Student: The target is the phage tail tube protein from Xanthobacter autotrophicus: MAKPTTFRGTSLLIKLGDGATPTEAFDFPCGLTTNGLNRSGETNDVTVPDCDDPDAPAWTEREVSTMSWEASGSGILAAESVEVWDDWFSSGIAKNVQVDVGSVGTGRRYTGRALLTSYNITGERGQKVTVEVTISGDGELVAADLT

The starting minibinder is: SELKKTKIRYKNFKKTYKKYKKKYKKAKKKGKNGKKQVKFYKKILKILENRIKFLEFEIIRLIKAHS

Predicted structure:
């Protein structure tokens, strides 16, 4: 069995859209060092007849219905990121989010809309302020090759 | 003004709550097949509800401060 290709931890990035039109820019929030993406979906089977051979048995095509997804991040709260997190958390509206896994040529980009549902800041005397965020998405999470 | 900004935030959270409430109801109709979705949306709805309650109190406070 050939050795599998793996991704480094720094190869999973959460990027936040700025909401600009017509072209939206996406930037990663500085300071997040541990990130995750969790997806949940259901599939529906549909039966499609073979139009070229009507005597062939019908075959089933699997369709994935849009479900929930969640991204998480933790790390050091960077001063330049505070306003982005605060504004998003208080806004009550979704942002476009990109989650990149891997590098250009071998990686994937997942794009969807999400709310910031948890924004936890923890400080201890003598330590840097840490941050933990939970980004709760709903609806389509579109996957594409990272180019 | 602070009151105007707070009312906008309130409207946004109410709209978002309504959206997720619809999705929650759809997931409940799926029974066992929607169990994970029900749990997911219930968590989000609770968060949104708490934010809406906070903003309702803030709006009342800001109105009194300007009266």
């Amino acid at each position: 069995m050939a050795k599998p290709t793996t991704f480094r931890g720094t190869s999973l990035l959460i990027k936040l859209g700025d909401g600009a039109t017509p072209t939206e820019a996406f930037d990663f929030p500085c300071g997040l060092t541990t990130n995750g993406l969790n997806r949940s979906g259901e599939t529906n089977d549909v039966t499609v007849p073979d139009c070229d051979d009507p005597d062939a048995p019908a075959w089933t095509e699997r369709e994935v219905s849009t479900m929930s997804w969640e991204a998480s991040g933790s790390g050091i709260l960077a001063a330049e990121s505070v306003e982005v997190w605060d504004d998003w958390f208080s806004s009550g509206i979704a942002k476009n989010v990109q989650v990149d896994v891997g590098s250009v040529g071998t990686g994937r980009r997942y794009t969807g809309r999400a709310l910031l549902t948890s924004y936890n800041i923890t400080g201890e005397r003598g330590q840097k302020v840490t941050v933990e965020v939970t980004i709760s998405g709903d609806g389509e999470l579109v996957a594409a090759d990272l180019t | 003004s602070e009151l105007k900004k707070t009312k906008i935030r309130y409207k946004n959270f109410k709209k978002t709550y309504k959206k997720y409430k619809k999705k929650y109801k759809k997931a409940k109709k799926k029974g066992k097949n929607g169990k994970k979705q029900v749990k997911f949306y219930k968590k989000i709805l609770k968060i949104l509800e708490n934010r809406i309650k906070f903003l309702e109190f803030e709006i009342i406070r800001l109105i009194k401060a300007h009266s």

Tutor: All structures and outcomes here come from computational prediction rather than measurement.

Student: The first round is Arg51Asn, in the binder's second helix, where arginine grazes the target's Phe89 and Ser90. Does it reduce predicted affinity?

Tutor: Yes, sharply, and the model can no longer place the binder with confidence. Arginine's reach may matter, though such light contacts hardly explain so large a loss.

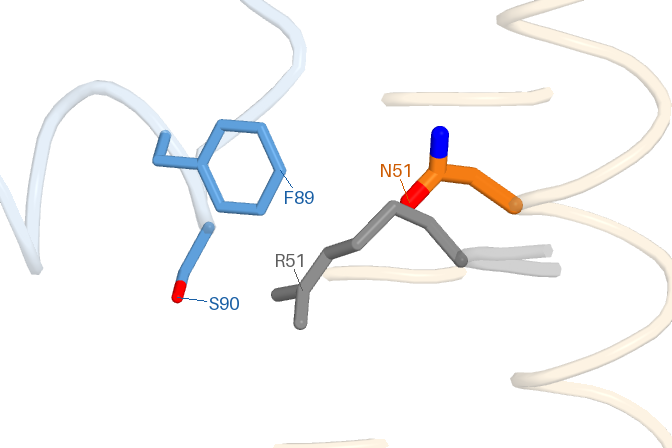
Arg51Asn near target Phe89 and Ser90, with the old side chain gray, the new one orange and target residues blue. In every panel, a dashed line is a polar contact in that particular model; a bond that most other predictions lack is treated as absent in the text.

Student: Phe13, in the first helix, rests against target Ser90, Ser91 and Gly92. What is the net effect of Phe13Arg?

Tutor: A large predicted loss, with no reliable placement. A flat ring probably covers these small residues better than a flexible, charged chain.

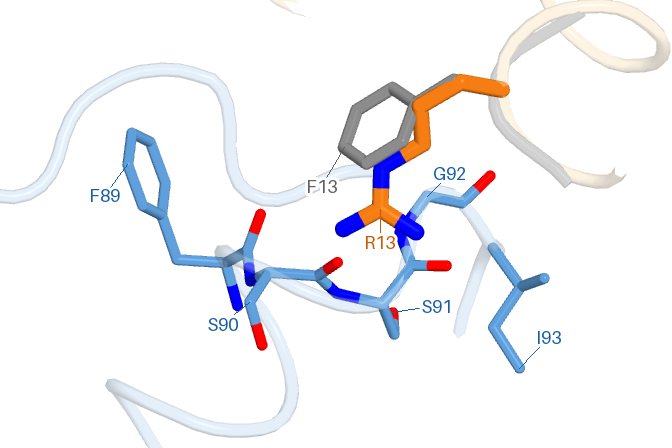
Phe13Arg, overlaid on the earlier pose, beside target Phe89 through Ile93.

Student: Tyr41, in the second helix, lies against target Asp138. Is Tyr41Phe worth synthesizing for tighter binding?

Tutor: Probably not; predicted binding looks unchanged. Phenylalanine makes no stable contact, while binder Arg9 gains target Ser90 and binder Ile47 loses target Thr117. The hydroxyl seems dispensable.

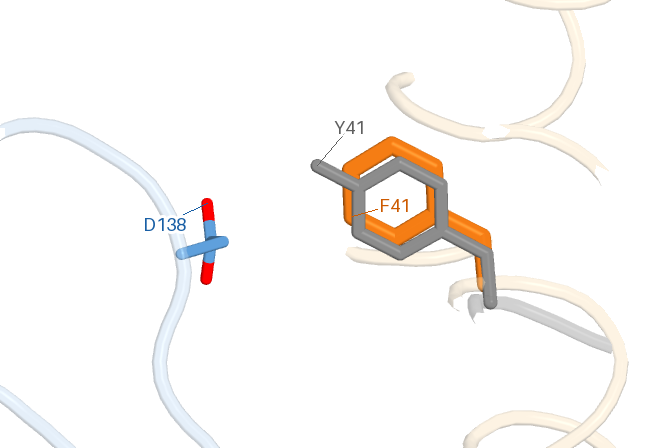
Tyr41Phe near target Asp138.

Student: Tyr20, in the first helix, sits against target Leu115 and Asp138. Does Tyr20Phe reduce predicted binding?

Tutor: No, it increases it, and this becomes the parent sequence. The ring keeps both partners, binder Arg9 reaches target Ser90, and binder Lys23 stops pressing against Asp138. Perhaps a wholly nonpolar ring suits the leucine better, with no hydroxyl to strip of water.

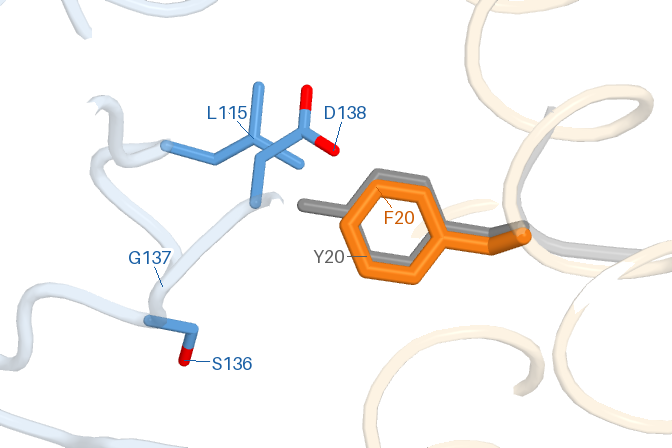
Tyr20Phe among target Leu115, Ser136, Gly137 and Asp138.

Student: Lys23, a turn further along, forms a salt bridge with target Asp138. After Lys23Arg, how well is the binder expected to bind?

Tutor: Probably better than before, so the edit joins the parent sequence. Arginine keeps the bridge and also lies against Asp138, while binder Arg51 gains a hydrogen bond to the backbone of target Phe89. The broad guanidinium group likely engages the carboxylate more fully.

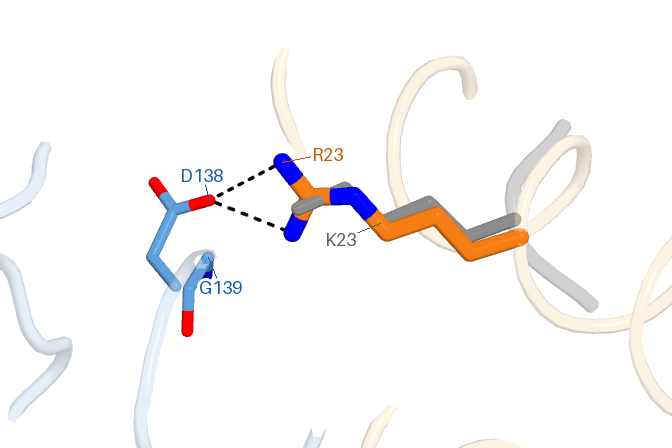
Lys23Arg beside target Asp138 and Gly139.

Student: Phe40, in the second helix, covers target Ser68 and Ser136. Does Phe40Thr reduce predicted affinity?

Tutor: Yes, greatly. Threonine only brushes Ser68. Binder Gln37 gains a hydrogen bond to the backbone of target Thr66, but binder Lys43 loses its salt bridge to target Glu70. Threonine seems too small to span the serines.

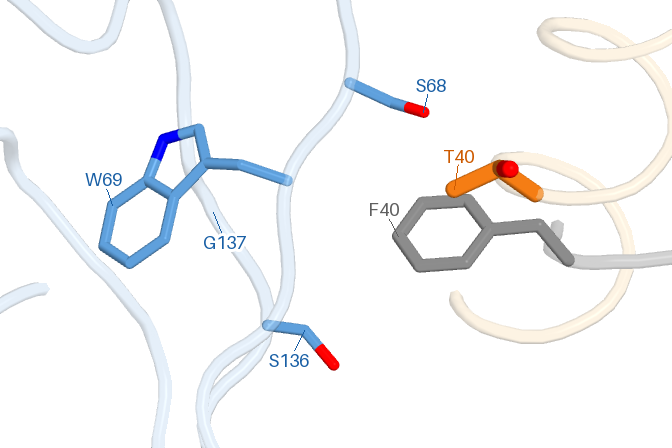
Phe40Thr near target Ser68, Trp69, Ser136 and Gly137.

Student: And what is the net effect of Phe40Leu, at the same spot over those serines?

Tutor: A large predicted loss. Leucine keeps Ser68 but misses Ser136. Hydrophobicity alone is apparently insufficient, and the ring's breadth probably matters.

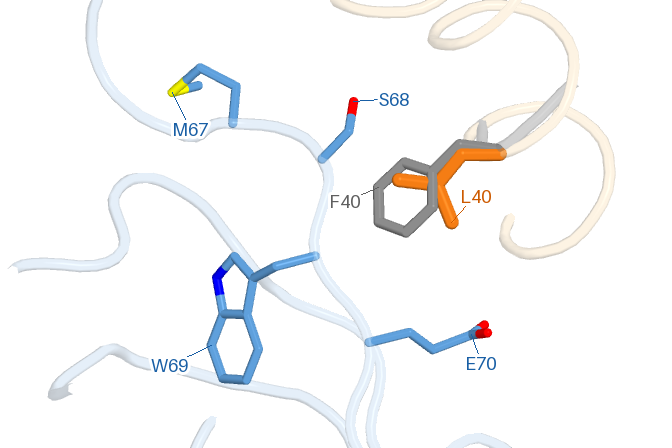
Phe40Leu near target Met67 through Glu70, with the old binder overlaid on the new pose.

Student: Ile44, a turn along that helix, contacts target Ser136. Is Ile44Val worth making?

Tutor: Probably not; predicted binding stays about level. Valine lightly touches target Leu115, Thr117 and Ser136, so a slightly smaller branched side chain seems adequate.

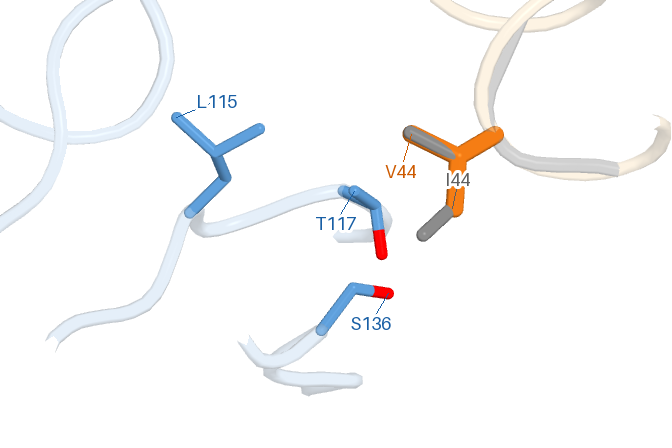
Ile44Val near target Leu115, Thr117 and Ser136, with the old binder overlaid on the new pose.

Student: Arg9, in the first helix, rests on target Ser90. Arg51 contacts target Phe89 and hydrogen-bonds to its backbone. Does Arg9Leu with Arg51Phe reduce predicted binding?

Tutor: Yes, severely, leaving no trustworthy pose. Phenylalanine's side chain cannot donate that hydrogen bond, and asparagine also fared badly at 51, but the two edits' effects cannot be separated.

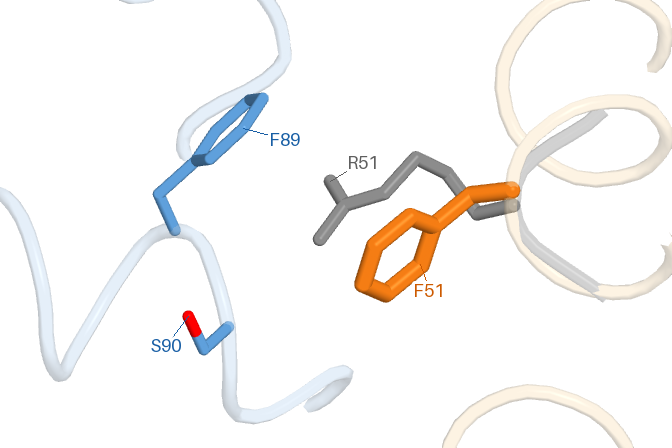
Arg51Phe, overlaid on the earlier pose, near target Phe89 and Ser90.

Student: Phe40 spans target Ser68 and Ser136, and Tyr41 now skims target Met67. How well is the binder predicted to bind after Phe40Gly and Tyr41Asp?

Tutor: Probably far less well. Neither new residue holds a contact. Binder Lys19 settles against target Asp138 and Arg23 bonds to the backbone of target Gly137, but Arg23 and Lys43 lose their salt bridges. Losing the ring at 40 could suffice, though glycine may also loosen the helix and aspartate may repel Asp138.

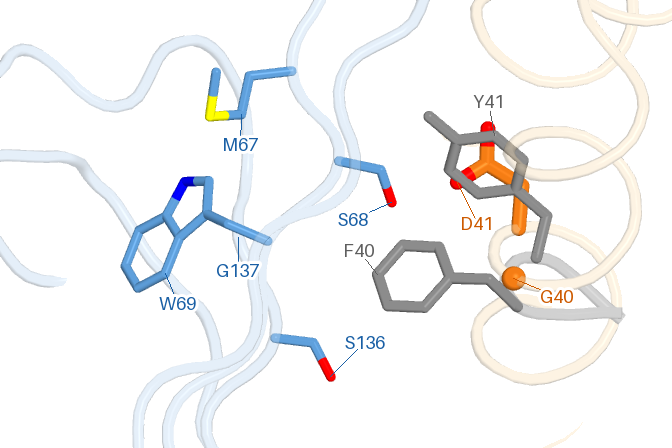
Phe40Gly and Tyr41Asp near target Met67, Ser68, Trp69, Ser136 and Gly137.

Student: Lys19, in the first helix, has a salt bridge to target Asp138, and Asn33, in the second, has no lasting contact. Does Lys19Arg with Asn33Arg reduce predicted affinity?

Tutor: No, it raises it, and both enter the parent sequence. Arg19 keeps the bridge, and Arg33 just reaches target Glu42. Arginines plausibly suit this acidic surface, but neither edit can be credited alone.

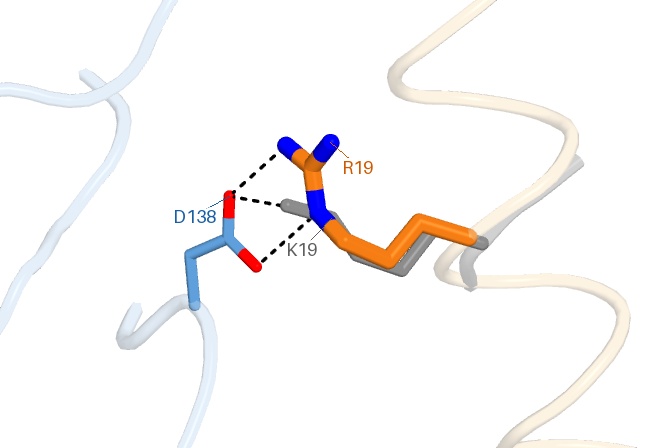
Lys19Arg beside target Asp138.

Student: Arg9 touches target Ser90, and Phe40 covers target Ser68 and Ser136. What is the net effect of Arg9Tyr with Phe40Thr?

Tutor: A net loss in predicted binding. Tyr9 contacts target Ser90 and Ser91, but Thr40 scarcely meets Ser68, and Lys43 loses its bridge to target Glu70. Threonine is the likelier cause, since it hurt on its own.

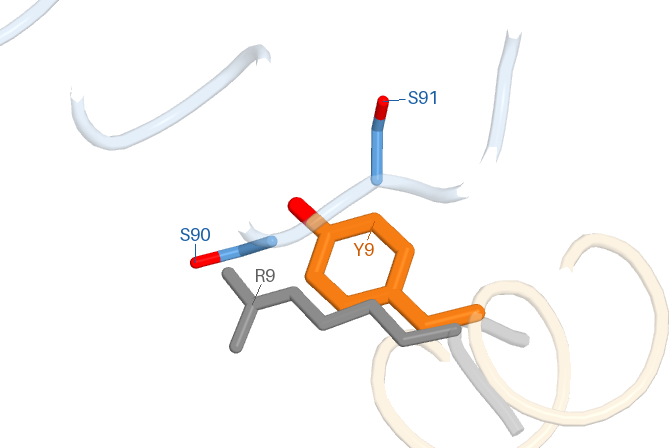
Arg9Tyr beside target Ser90 and Ser91.

Student: Lys30, late in the first helix, forms a salt bridge with target Glu42. Gly34, early in the second, has no stable contact. Is Lys30Leu with Gly34Ala worth synthesizing?

Tutor: No, it is expected to bind far worse, and its placement becomes uncertain. Leucine cannot form the bridge, and alanine might strain the turn between the helices. Either could be responsible.

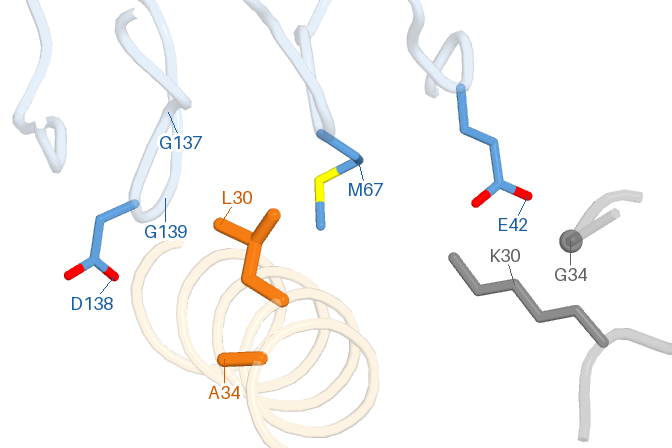
Lys30Leu and Gly34Ala, overlaid on the earlier pose, with target Glu42, Met67 and Gly137 through Gly139.

Student: Arg9 sits on target Ser90, and Tyr41 now hydrogen-bonds to the backbone of target Met67. Does Arg9Tyr with Tyr41Phe reduce predicted binding?

Tutor: No, it holds, and the parent sequence stays. Tyr9 adds target Ser91, while Phe41 only grazes Met67. Both seem tolerated, which further implicates threonine in the Arg9Tyr and Phe40Thr pairing.

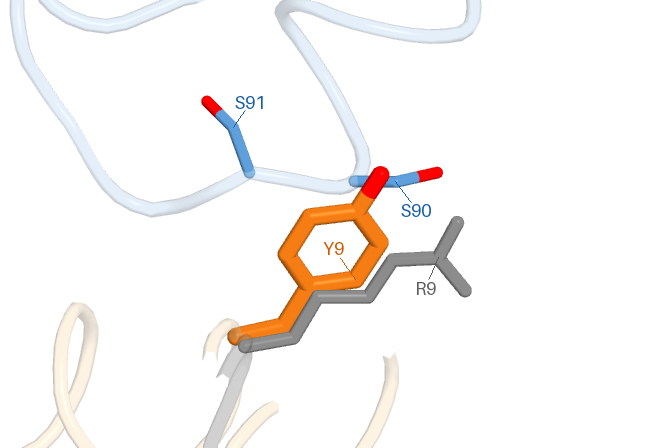
Arg9Tyr near target Ser90 and Ser91.

Student: Arg23 lies against target Asp138 in a salt bridge, and Lys36, in the second helix, brushes target Ser40. How does the binder fare after Arg23Lys and Lys36Tyr?

Tutor: It is predicted to bind less well than before. Lys23 keeps the bridge without the close packing, and Tyr36 rests on target Gly41. That fits the earlier preference for arginine at 23, though tyrosine may contribute too.

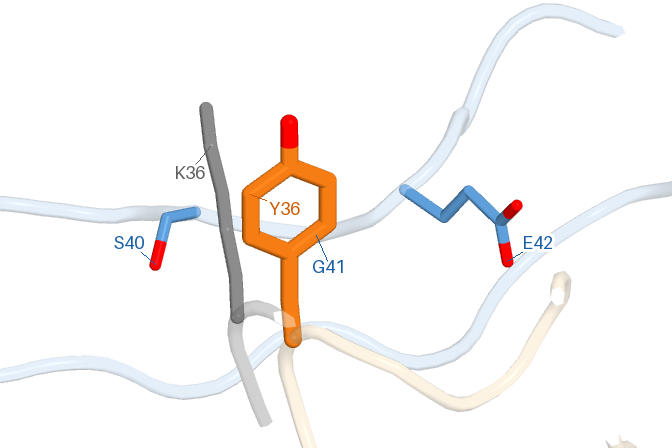
Lys36Tyr beside target Ser40, Gly41 and Glu42.

Student: Lys22, in the first helix, has no regular target partner, and Tyr41 bonds to target Met67's backbone. Does Lys22Arg with Tyr41Phe reduce predicted affinity?

Tutor: No, it leaves it about as is. Arg22 finds no partner either, and Phe41 skims Met67. Swapping lysine for arginine seems to offer little without a target residue to engage.

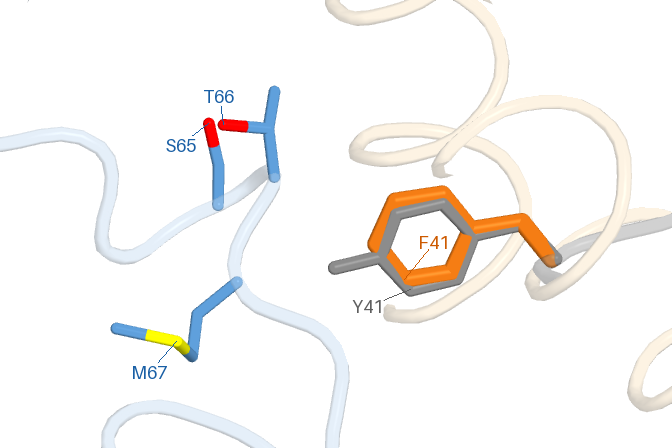
Tyr41Phe near target Ser65, Thr66 and Met67, with the old binder overlaid on the new pose.

Student: Ile44 still contacts target Ser136. What is the net effect of Ile44Val in the current parent sequence?

Tutor: No net effect is predicted. Valine lightly meets target Thr117 and Ser136, so isoleucine's extra carbon appears to add little.

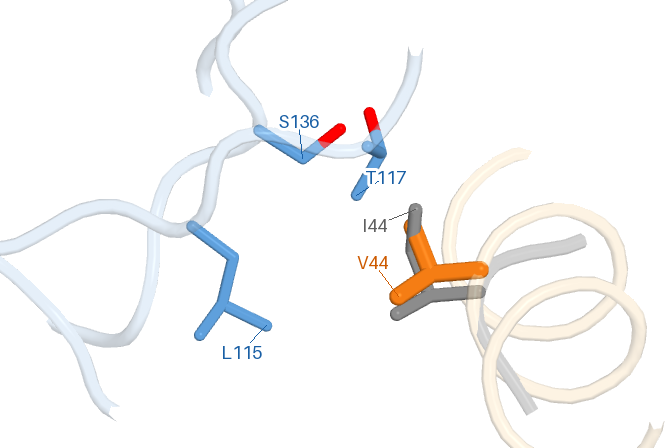
Ile44Val near target Leu115, Thr117 and Ser136.

Student: Is Tyr41Phe worth making alone, now that the tyrosine bonds to target Met67's backbone?

Tutor: Probably not; computed binding looks unchanged. Phenylalanine has no persistent contact. The lost hydrogen bond may be worth little more than the bonds to water it replaces.

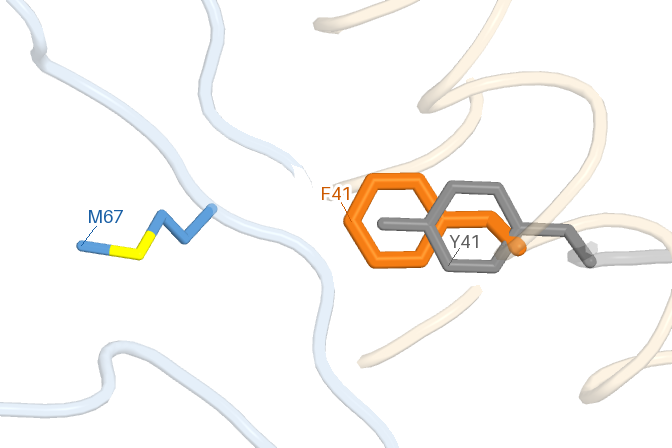
Tyr41Phe near target Met67.

Student: Phe40 still covers target Ser68 and Ser136. Does Phe40Thr alone reduce predicted binding in this parent sequence?

Tutor: Yes, it reduces it. Threonine loses Ser136 and hardly reaches Ser68. Lys43 keeps its salt bridge this time, which points to the missing ring itself as the cost.

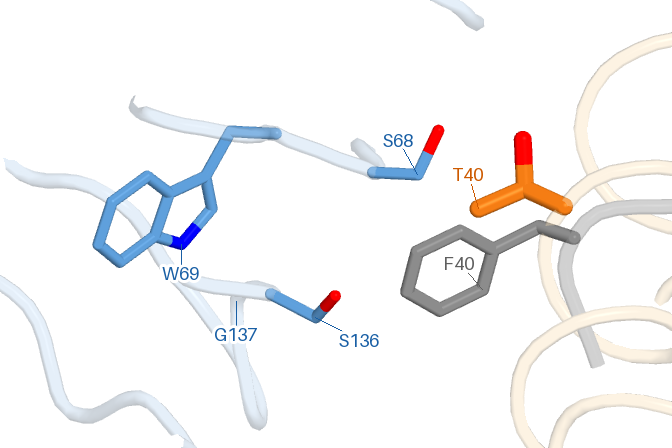
Phe40Thr near target Ser68, Trp69, Ser136 and Gly137.

Student: Which design is best overall?

Tutor: The one carrying Tyr20Phe, Lys23Arg, Lys19Arg and Asn33Arg. It has a confidently modelled interface and is predicted to bind far better than the start: SELKKTKIRYKNFKKTYKRFKKRYKKAKKKGKRGKKQVKFYKKILKILENRIKFLEFEIIRLIKAHS

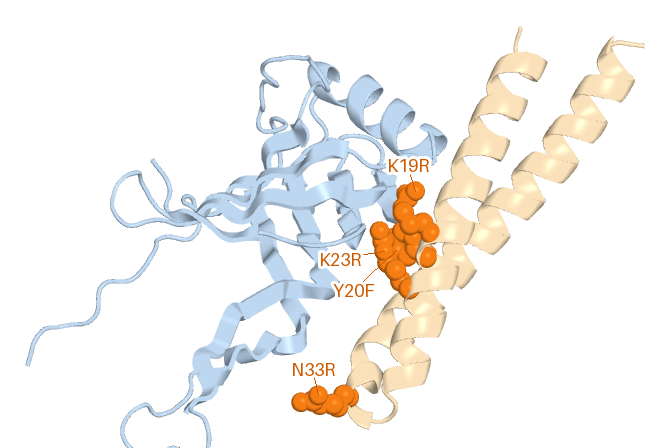
The final complex, target pale blue and binder pale orange, with side chains that differ from the start as orange spheres.

Student: What does this target want from a binder?

Tutor: The predictions favor aromatic rings on its shallow surfaces: binder Phe13 over target Ser90 to Gly92, Phe40 across target Ser68 and Ser136, and Phe20, in preference to tyrosine, against target Leu115.

They also favor positive charges facing its acidic residues. Binder Arg23 and Arg19 pair with target Asp138, with the clearer evidence for arginine at 23. Binder Lys30 pairs with target Glu42, and Lys43 with target Glu70, though neither was edited alone.

Backbone hydrogen bonds complete the modelled interface. Binder Arg51 reaches target Phe89, Leu116 and Thr117, while binder Asn12 and Thr16, both untested, bond to target Ser91 and Gly92.

There seems to be room for tyrosine at binder position 9, phenylalanine at 41, valine at 44 and arginine at 22. The predictions argue against shrinking Phe40, putting a charge at 13, replacing Arg51, or changing Lys30 and Gly34 together.